The target is the bacterial protein ADP-ribosylation/crystallin J1.

Target sequence: MIAPTRLYRPVGEAELALIEAAGWRAFPPRLAEQPIFYPVLNFEYAEQIARDWNSKHEDAGVGYVVEFDLTGDPTGRWPVQIAGGRTHQELWVPAEELDAFNELIDGKIRLSATYREGRMVGKAE

Starting nanobody, numbered sequentially along the chain: QVQLQESGGGLVQPGGSLRLSCAASGSTSFIMFMGWYRQAPGKQREQVATILYDGSTEYADSVKGRFTISRDNAKNTVYLQMNSLKPEDTAVYYCNARVFSKAFGPSISWGQGTQVTVSS

Every structure here is computed, and the effect of each swap is inferred from those predictions rather than measured.

## Design 1: F33G and F104R

We begin with the starting nanobody as our reference. F33G strips a CDR1 ring from the target's Y45, A83, G84 and H88, and F104R replaces a CDR3 ring lying against the target's E33.

Predicted affinity is about the same, so the reference stays. Glycine only grazes A83, but the pose shifts and the binder's T50 and L52 move against that residue. Arginine hydrogen-bonds to the backbone of the target's E33. Gains and losses may cancel.

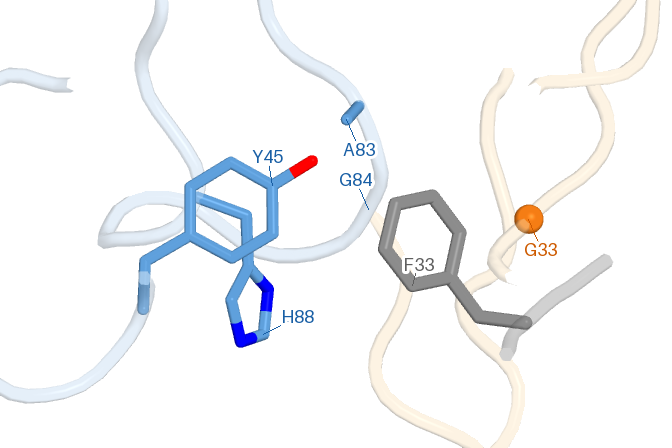
F33G beside the target's Y45, A83, G84 and H88, with the old side chain gray, the new one orange and the target blue. In every panel, a dashed line is a polar contact in that particular model; the text goes by what most predictions agree on, which may be fewer bonds.

## Design 2: E58L and G105R

In CDR2, E58L removes a glutamate that touches the target's G85 and hydrogen-bonds to its R86 backbone. G105R enlarges a CDR3 residue that brushes the target's Q34.

This is expected to be a much weaker binder. No reliable pose emerges, so contacts cannot tell us why. Losing a polar group or glycine's flexibility could each matter.

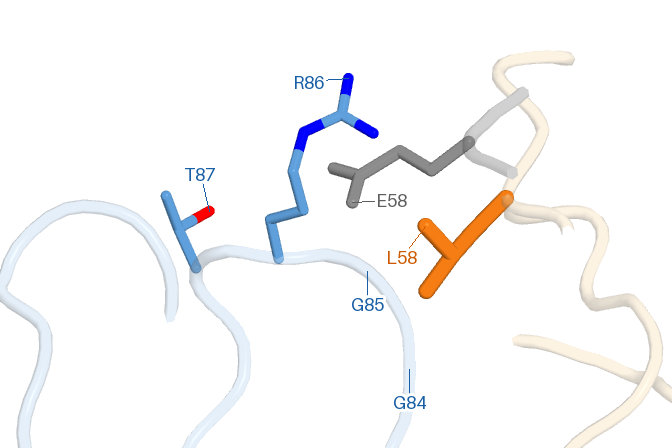
E58L near the target's G84, G85, R86 and T87.

## Design 3: M32F and A103K

M32F changes a CDR1 methionine resting on the target's helical Q48 and I49. A103K lengthens a CDR3 residue just within reach of the target's E33.

The pair is predicted to improve binding and becomes the reference. F32 keeps methionine's partners and also reaches the target's Y45 and H88, which the binder's F33 gives up. K103 makes a backbone hydrogen bond to the target's Q34. A broad ring plausibly suits this partly aromatic patch, though either swap could be responsible.

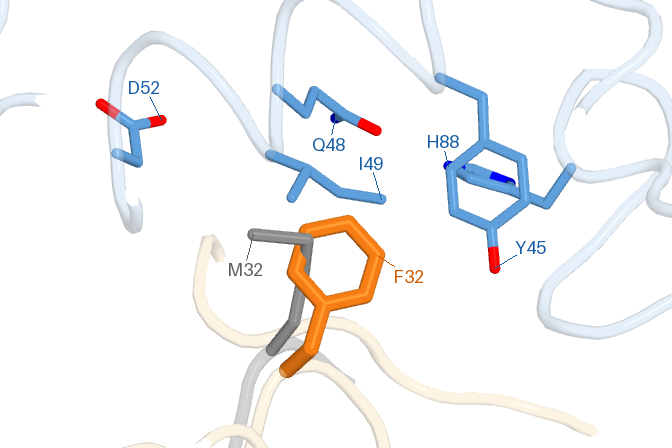
M32F among the target's Y45, Q48, I49, D52 and H88.

## Design 4: F32R and R98K

Now F32R puts a charge in that patch. R98K shortens a CDR3 arginine that leans on the target's Y38 and forms a salt bridge with its E90.

Predicted affinity is far lower, and the model finds no convincing pose. Burying a charge beside I49 may be costly, but we cannot separate the swaps.

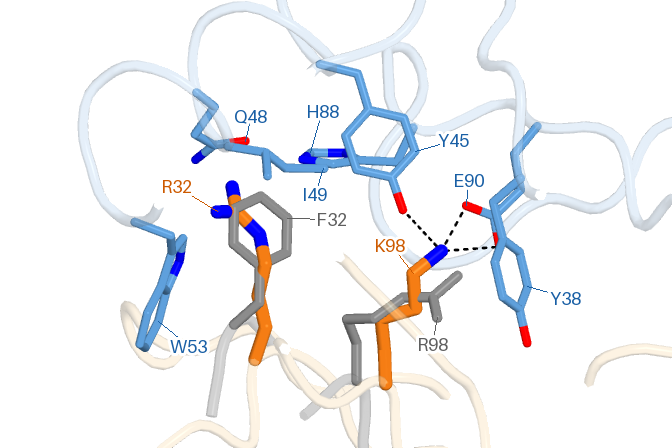
F32R and R98K with the target's Y38, Y45, Q48, I49, W53, H88 and E90.

## Design 5: Y53H and E58D

Y53H alters a CDR2 tyrosine that lies against the target's D52 and hydrogen-bonds to it. E58D shortens the glutamate beside the target's G85.

Predicted binding hardly changes, and we keep the reference. Histidine preserves both interactions with D52, suggesting that another polar ring can serve. Aspartate gains a salt bridge to the target's R86, perhaps offset by the binder's Q47 losing its hydrogen bond to G84.

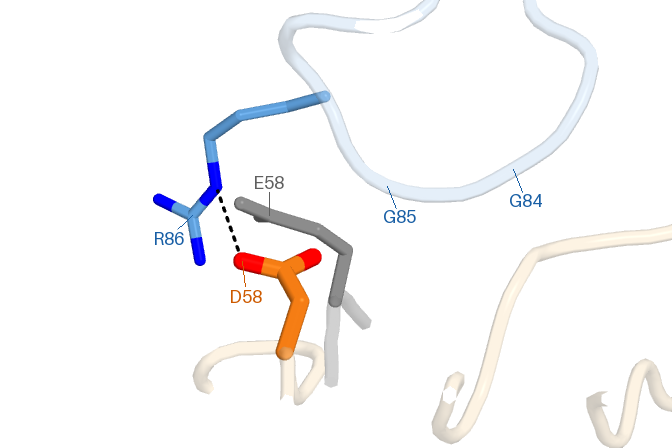
E58D beside the target's G84, G85 and R86.

## Design 6: Y53V and F104L

Y53V takes the ring and hydroxyl away from the target's D52, while F104L takes the ring off the target's E33.

We expect a weaker binder. Both smaller side chains only skim their partners. Valine cannot donate a side-chain hydrogen bond to D52, which probably contributes.

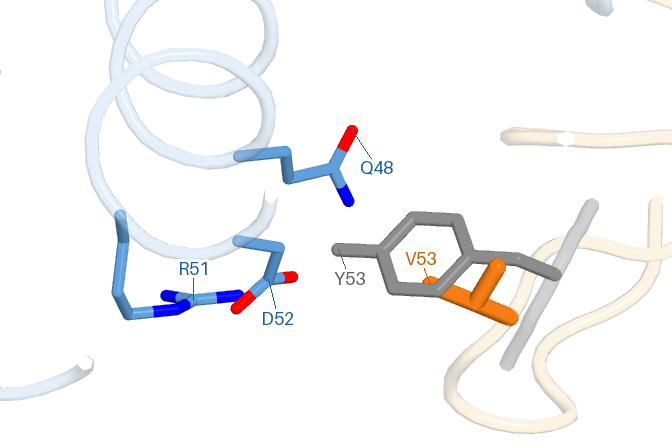
Y53V near the target's Q48, R51 and D52.

## Design 7: Y53L and F104L

Next, Y53L offers the target's D52 a leucine, again with F104L beside the target's E33.

This combination is predicted to impair binding severely. L104 holds on to E33 and makes a backbone hydrogen bond to the target's Q34, but L53 scarcely meets D52. Only position 53 differs from the previous design, so leucine fares worse than valine here, for reasons the contacts leave unclear.

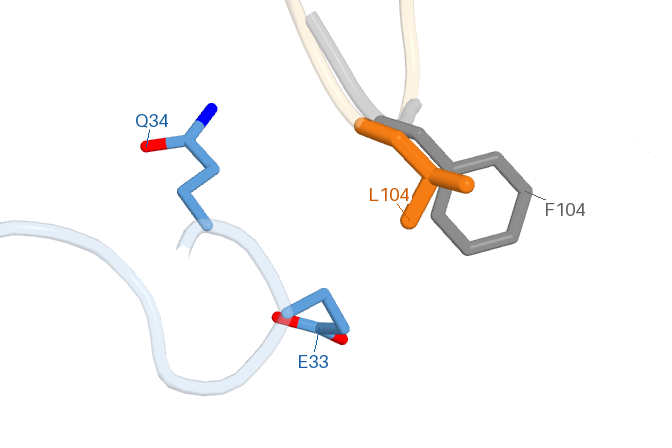
F104L beside the target's E33 and Q34.

## Design 8: Y53H and R98F

Y53H returns opposite the target's D52. With it, R98F replaces the arginine that engages the target's Y38 and E90.

Predicted affinity is lower. Histidine again holds D52, whereas phenylalanine leaves both of arginine's partners for the target's Y45. Since Y53H was tolerated in design 5, the missing salt bridge is the likelier cause.

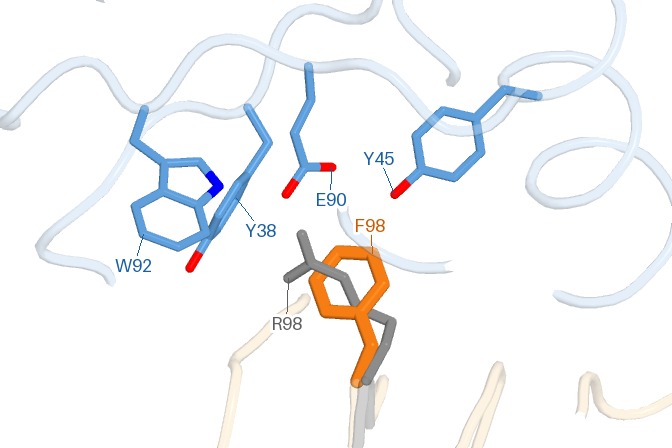
R98F among the target's Y38, Y45, E90 and W92.

## Design 9: S29Y and F30T

S29Y and F30T move a ring one place along CDR1. Both original residues touch the target's W53, and F30 also meets its H57.

The result is expected to bind more weakly. Tyrosine finds no lasting partner, and threonine retains only W53. A ring seems better placed at 30 than at 29.

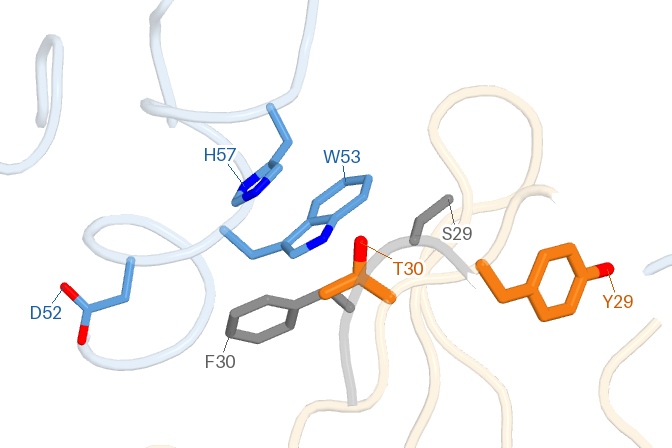
S29Y and F30T near the target's D52, W53 and H57.

## Design 10: F32Y and K102R

F32Y adds a hydroxyl to the ring among the target's Y45, Q48, I49 and H88. K102R changes a CDR3 lysine that contacts the target's W53, H57 backbone and D59.

These conservative swaps are predicted to impair binding. Arginine keeps lysine's interactions, including the D59 salt bridge. Tyrosine hydrogen-bonds to Q48 and H88 but leaves I49, so nonpolar contact may be worth more here than added hydrogen bonds.

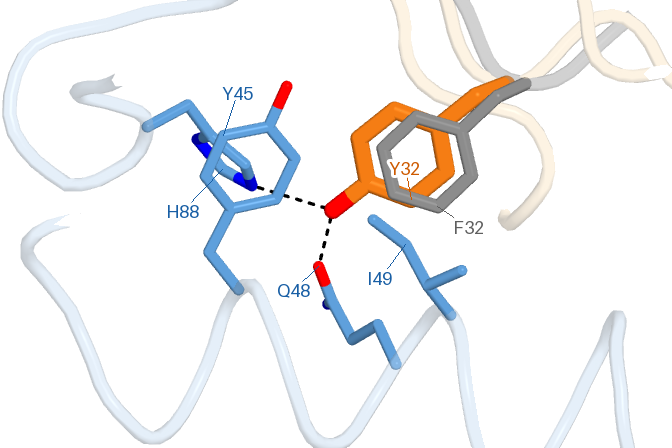
F32Y among the target's Y45, Q48, I49 and H88.

## Design 11: Y53D and R98K

Y53D replaces the hydrogen-bond donor at the target's D52, and R98K revisits the partner of the target's Y38 and E90.

Predicted affinity falls. Aspartate brings a negative charge close to D52, making repulsion a likely factor. Lysine keeps the E90 salt bridge and hydrogen-bonds to the target's Y45, but loses Y38, which may also matter.

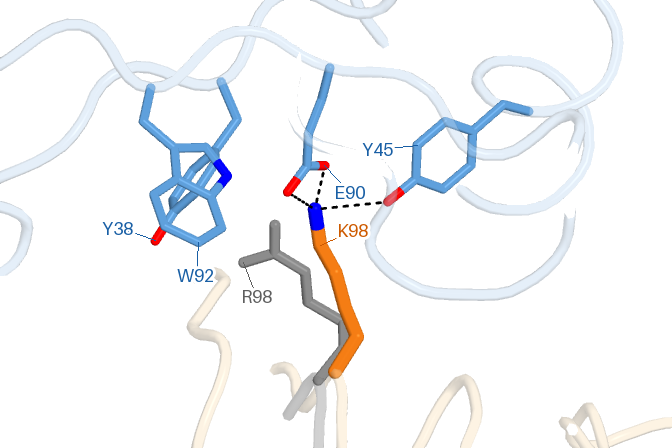
R98K with the target's Y38, Y45, E90 and W92.

## Design 12: Y53L and S107D

Y53L again replaces the tyrosine on the target's D52, this time with S107D, at a CDR3 serine that brushes the target's Y38.

A much weaker binder is expected. Aspartate remains at the fringe of Y38, and leucine has no stable contact. Both designs carrying L53 drop sharply, which suggests that leucine is the problem.

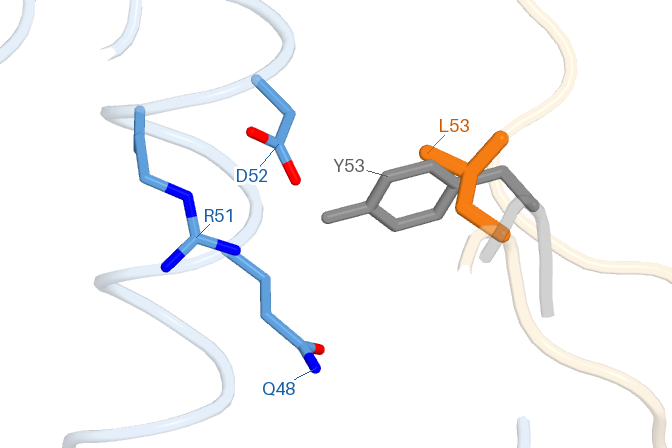
Y53L near the target's Q48, R51 and D52.

## Design 13: E58Y and R98V

E58Y places a ring where glutamate touches the target's G85. R98V shrinks the side chain that reaches the target's Y38 and E90.

Here predicted affinity is lower. Tyrosine spreads over the target's G84, G85 and H88, but valine loses touch with the target, and the binder's T50 loses its hydrogen bond to G84. The added surface apparently cannot repay those losses.

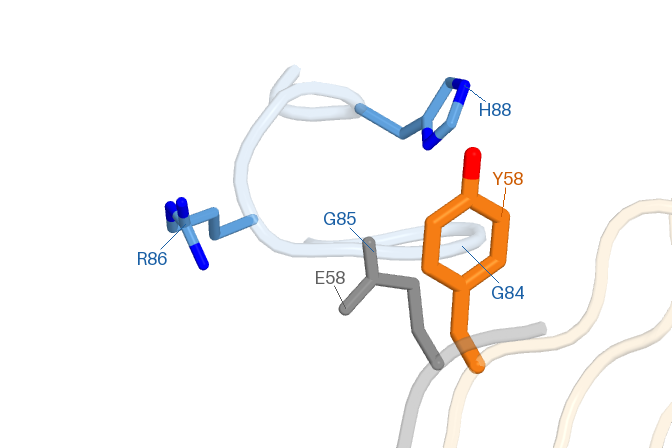
E58Y beside the target's G84, G85, R86 and H88.

## Design 14: F32I and L52F

F32I removes the ring from the target's Y45, Q48, I49 and H88. L52F adds one in CDR2, where leucine rests on H88.

The exchange is predicted to impair binding. Isoleucine reaches only Q48 and I49, although the binder's F33 recovers Y45 and H88. F52 adds contact with Q48, while neighboring Y53 loses its hydrogen bond to the target's D52. Either disturbance could explain the drop.

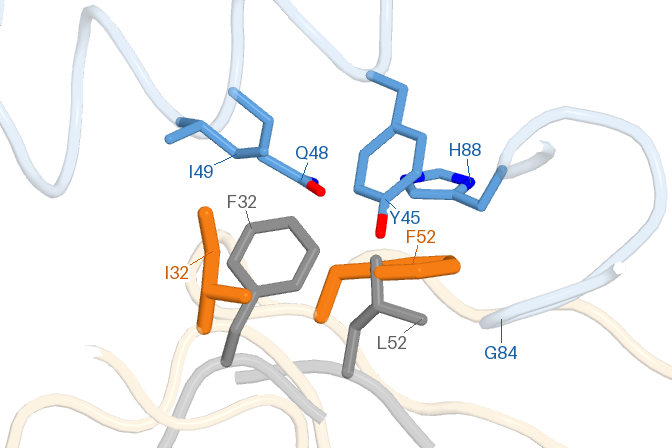
F32I and L52F with the target's Y45, Q48, I49, G84 and H88.

## Design 15: V99A and P106N

Within CDR3, V99A trims a residue with no consistent target contact, and P106N replaces a proline against the target's Y38.

This is expected to be a stronger binder, and it becomes the reference. Alanine stays off the target and asparagine still meets Y38. The contacts do not explain the gain, though the loop may settle more comfortably.

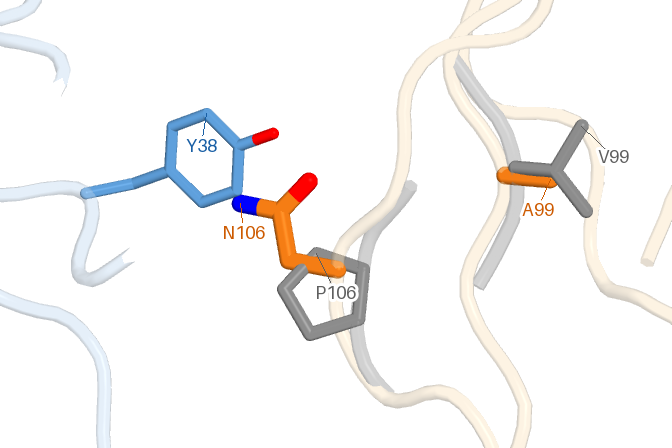
V99A and P106N, with the target's Y38.

## Design 16: E58D and R98M

E58D shortens the glutamate now touching the target's G85 and R86. R98M removes the charge from the side chain on the target's Y38 and E90.

Predicted affinity is lower. Aspartate forms a salt bridge with R86, but methionine abandons Y38 and E90 for the target's Y45. E58D was tolerated earlier, so suspicion again falls on losing arginine.

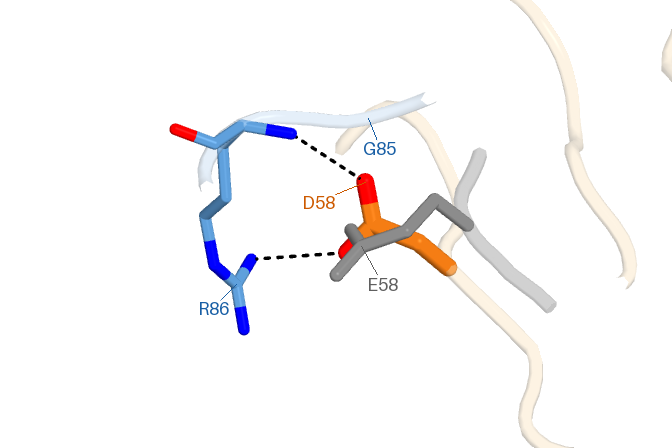
E58D beside the target's G85 and R86.

## Design 17: L52N and I108V

L52N makes the residue on the target's H88 polar, and I108V shortens a CDR3 side chain resting on the target's W92.

Together they are predicted to impair binding. Both replacements only graze those rings, which suggests that close hydrophobic contact matters at one or both sites.

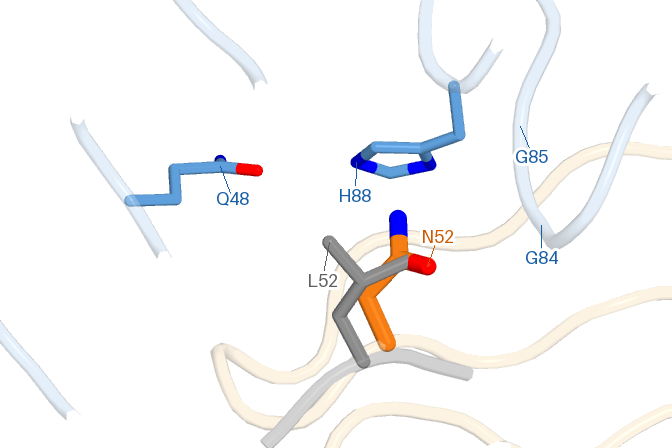
L52N near the target's Q48, G84, G85 and H88.

## Design 18: F33L and D54T

F33L replaces the ring now lying on the target's A83 and G84. D54T neutralizes a CDR2 aspartate that brushes the target's Q48.

Predicted affinity is higher, and both swaps are kept. Leucine maintains the same contacts, while threonine makes no persistent ones. Leucine may fit better beside the binder's F32, or shedding a charge near the target's D52 may help, but the contacts do not settle it.

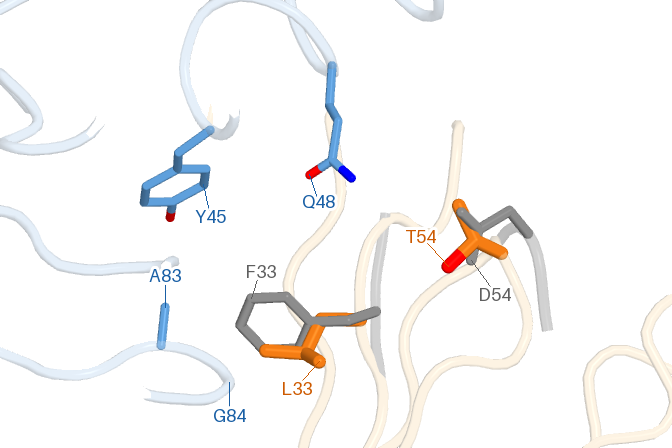
F33L and D54T with the target's Y45, Q48, A83 and G84.

## What this target wants

The best design is that last one, carrying M32F, F33L, D54T, V99A, A103K and P106N. Its interface is modelled with confidence, and its predicted affinity is far higher than the starting nanobody's.

Final sequence: QVQLQESGGGLVQPGGSLRLSCAASGSTSFIFLMGWYRQAPGKQREQVATILYTGSTEYADSVKGRFTISRDNAKNTVYLQMNSLKPEDTAVYYCNARAFSKKFGNSISWGQGTQVTVSS

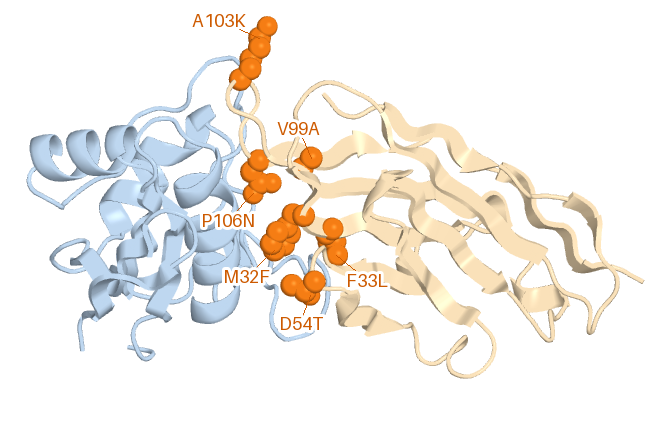
The final complex, with the target pale blue, the binder pale orange and the changed side chains as orange spheres.

Because swaps came in pairs, individual preferences remain inferences. Along the target's helix, the predictions favor binder phenylalanines: F30 on W53, F32 among Y45, Q48, I49 and H88, and the untested F100 on I49 and W53. Binder position 53 wants a ring that can hydrogen-bond to the target's D52, either tyrosine or histidine.

Against the target's loops, they favor arginine at binder position 98 for E90, and retain lysine at 102 for D59. Aliphatic side chains suit binder positions 33, 52 and 108, facing A83, H88 and W92 respectively, and position 58 tolerates either acid.

The predictions argue against replacing the binder's R98, putting an aliphatic or acidic residue at 53, or making position 32 smaller, polar or charged.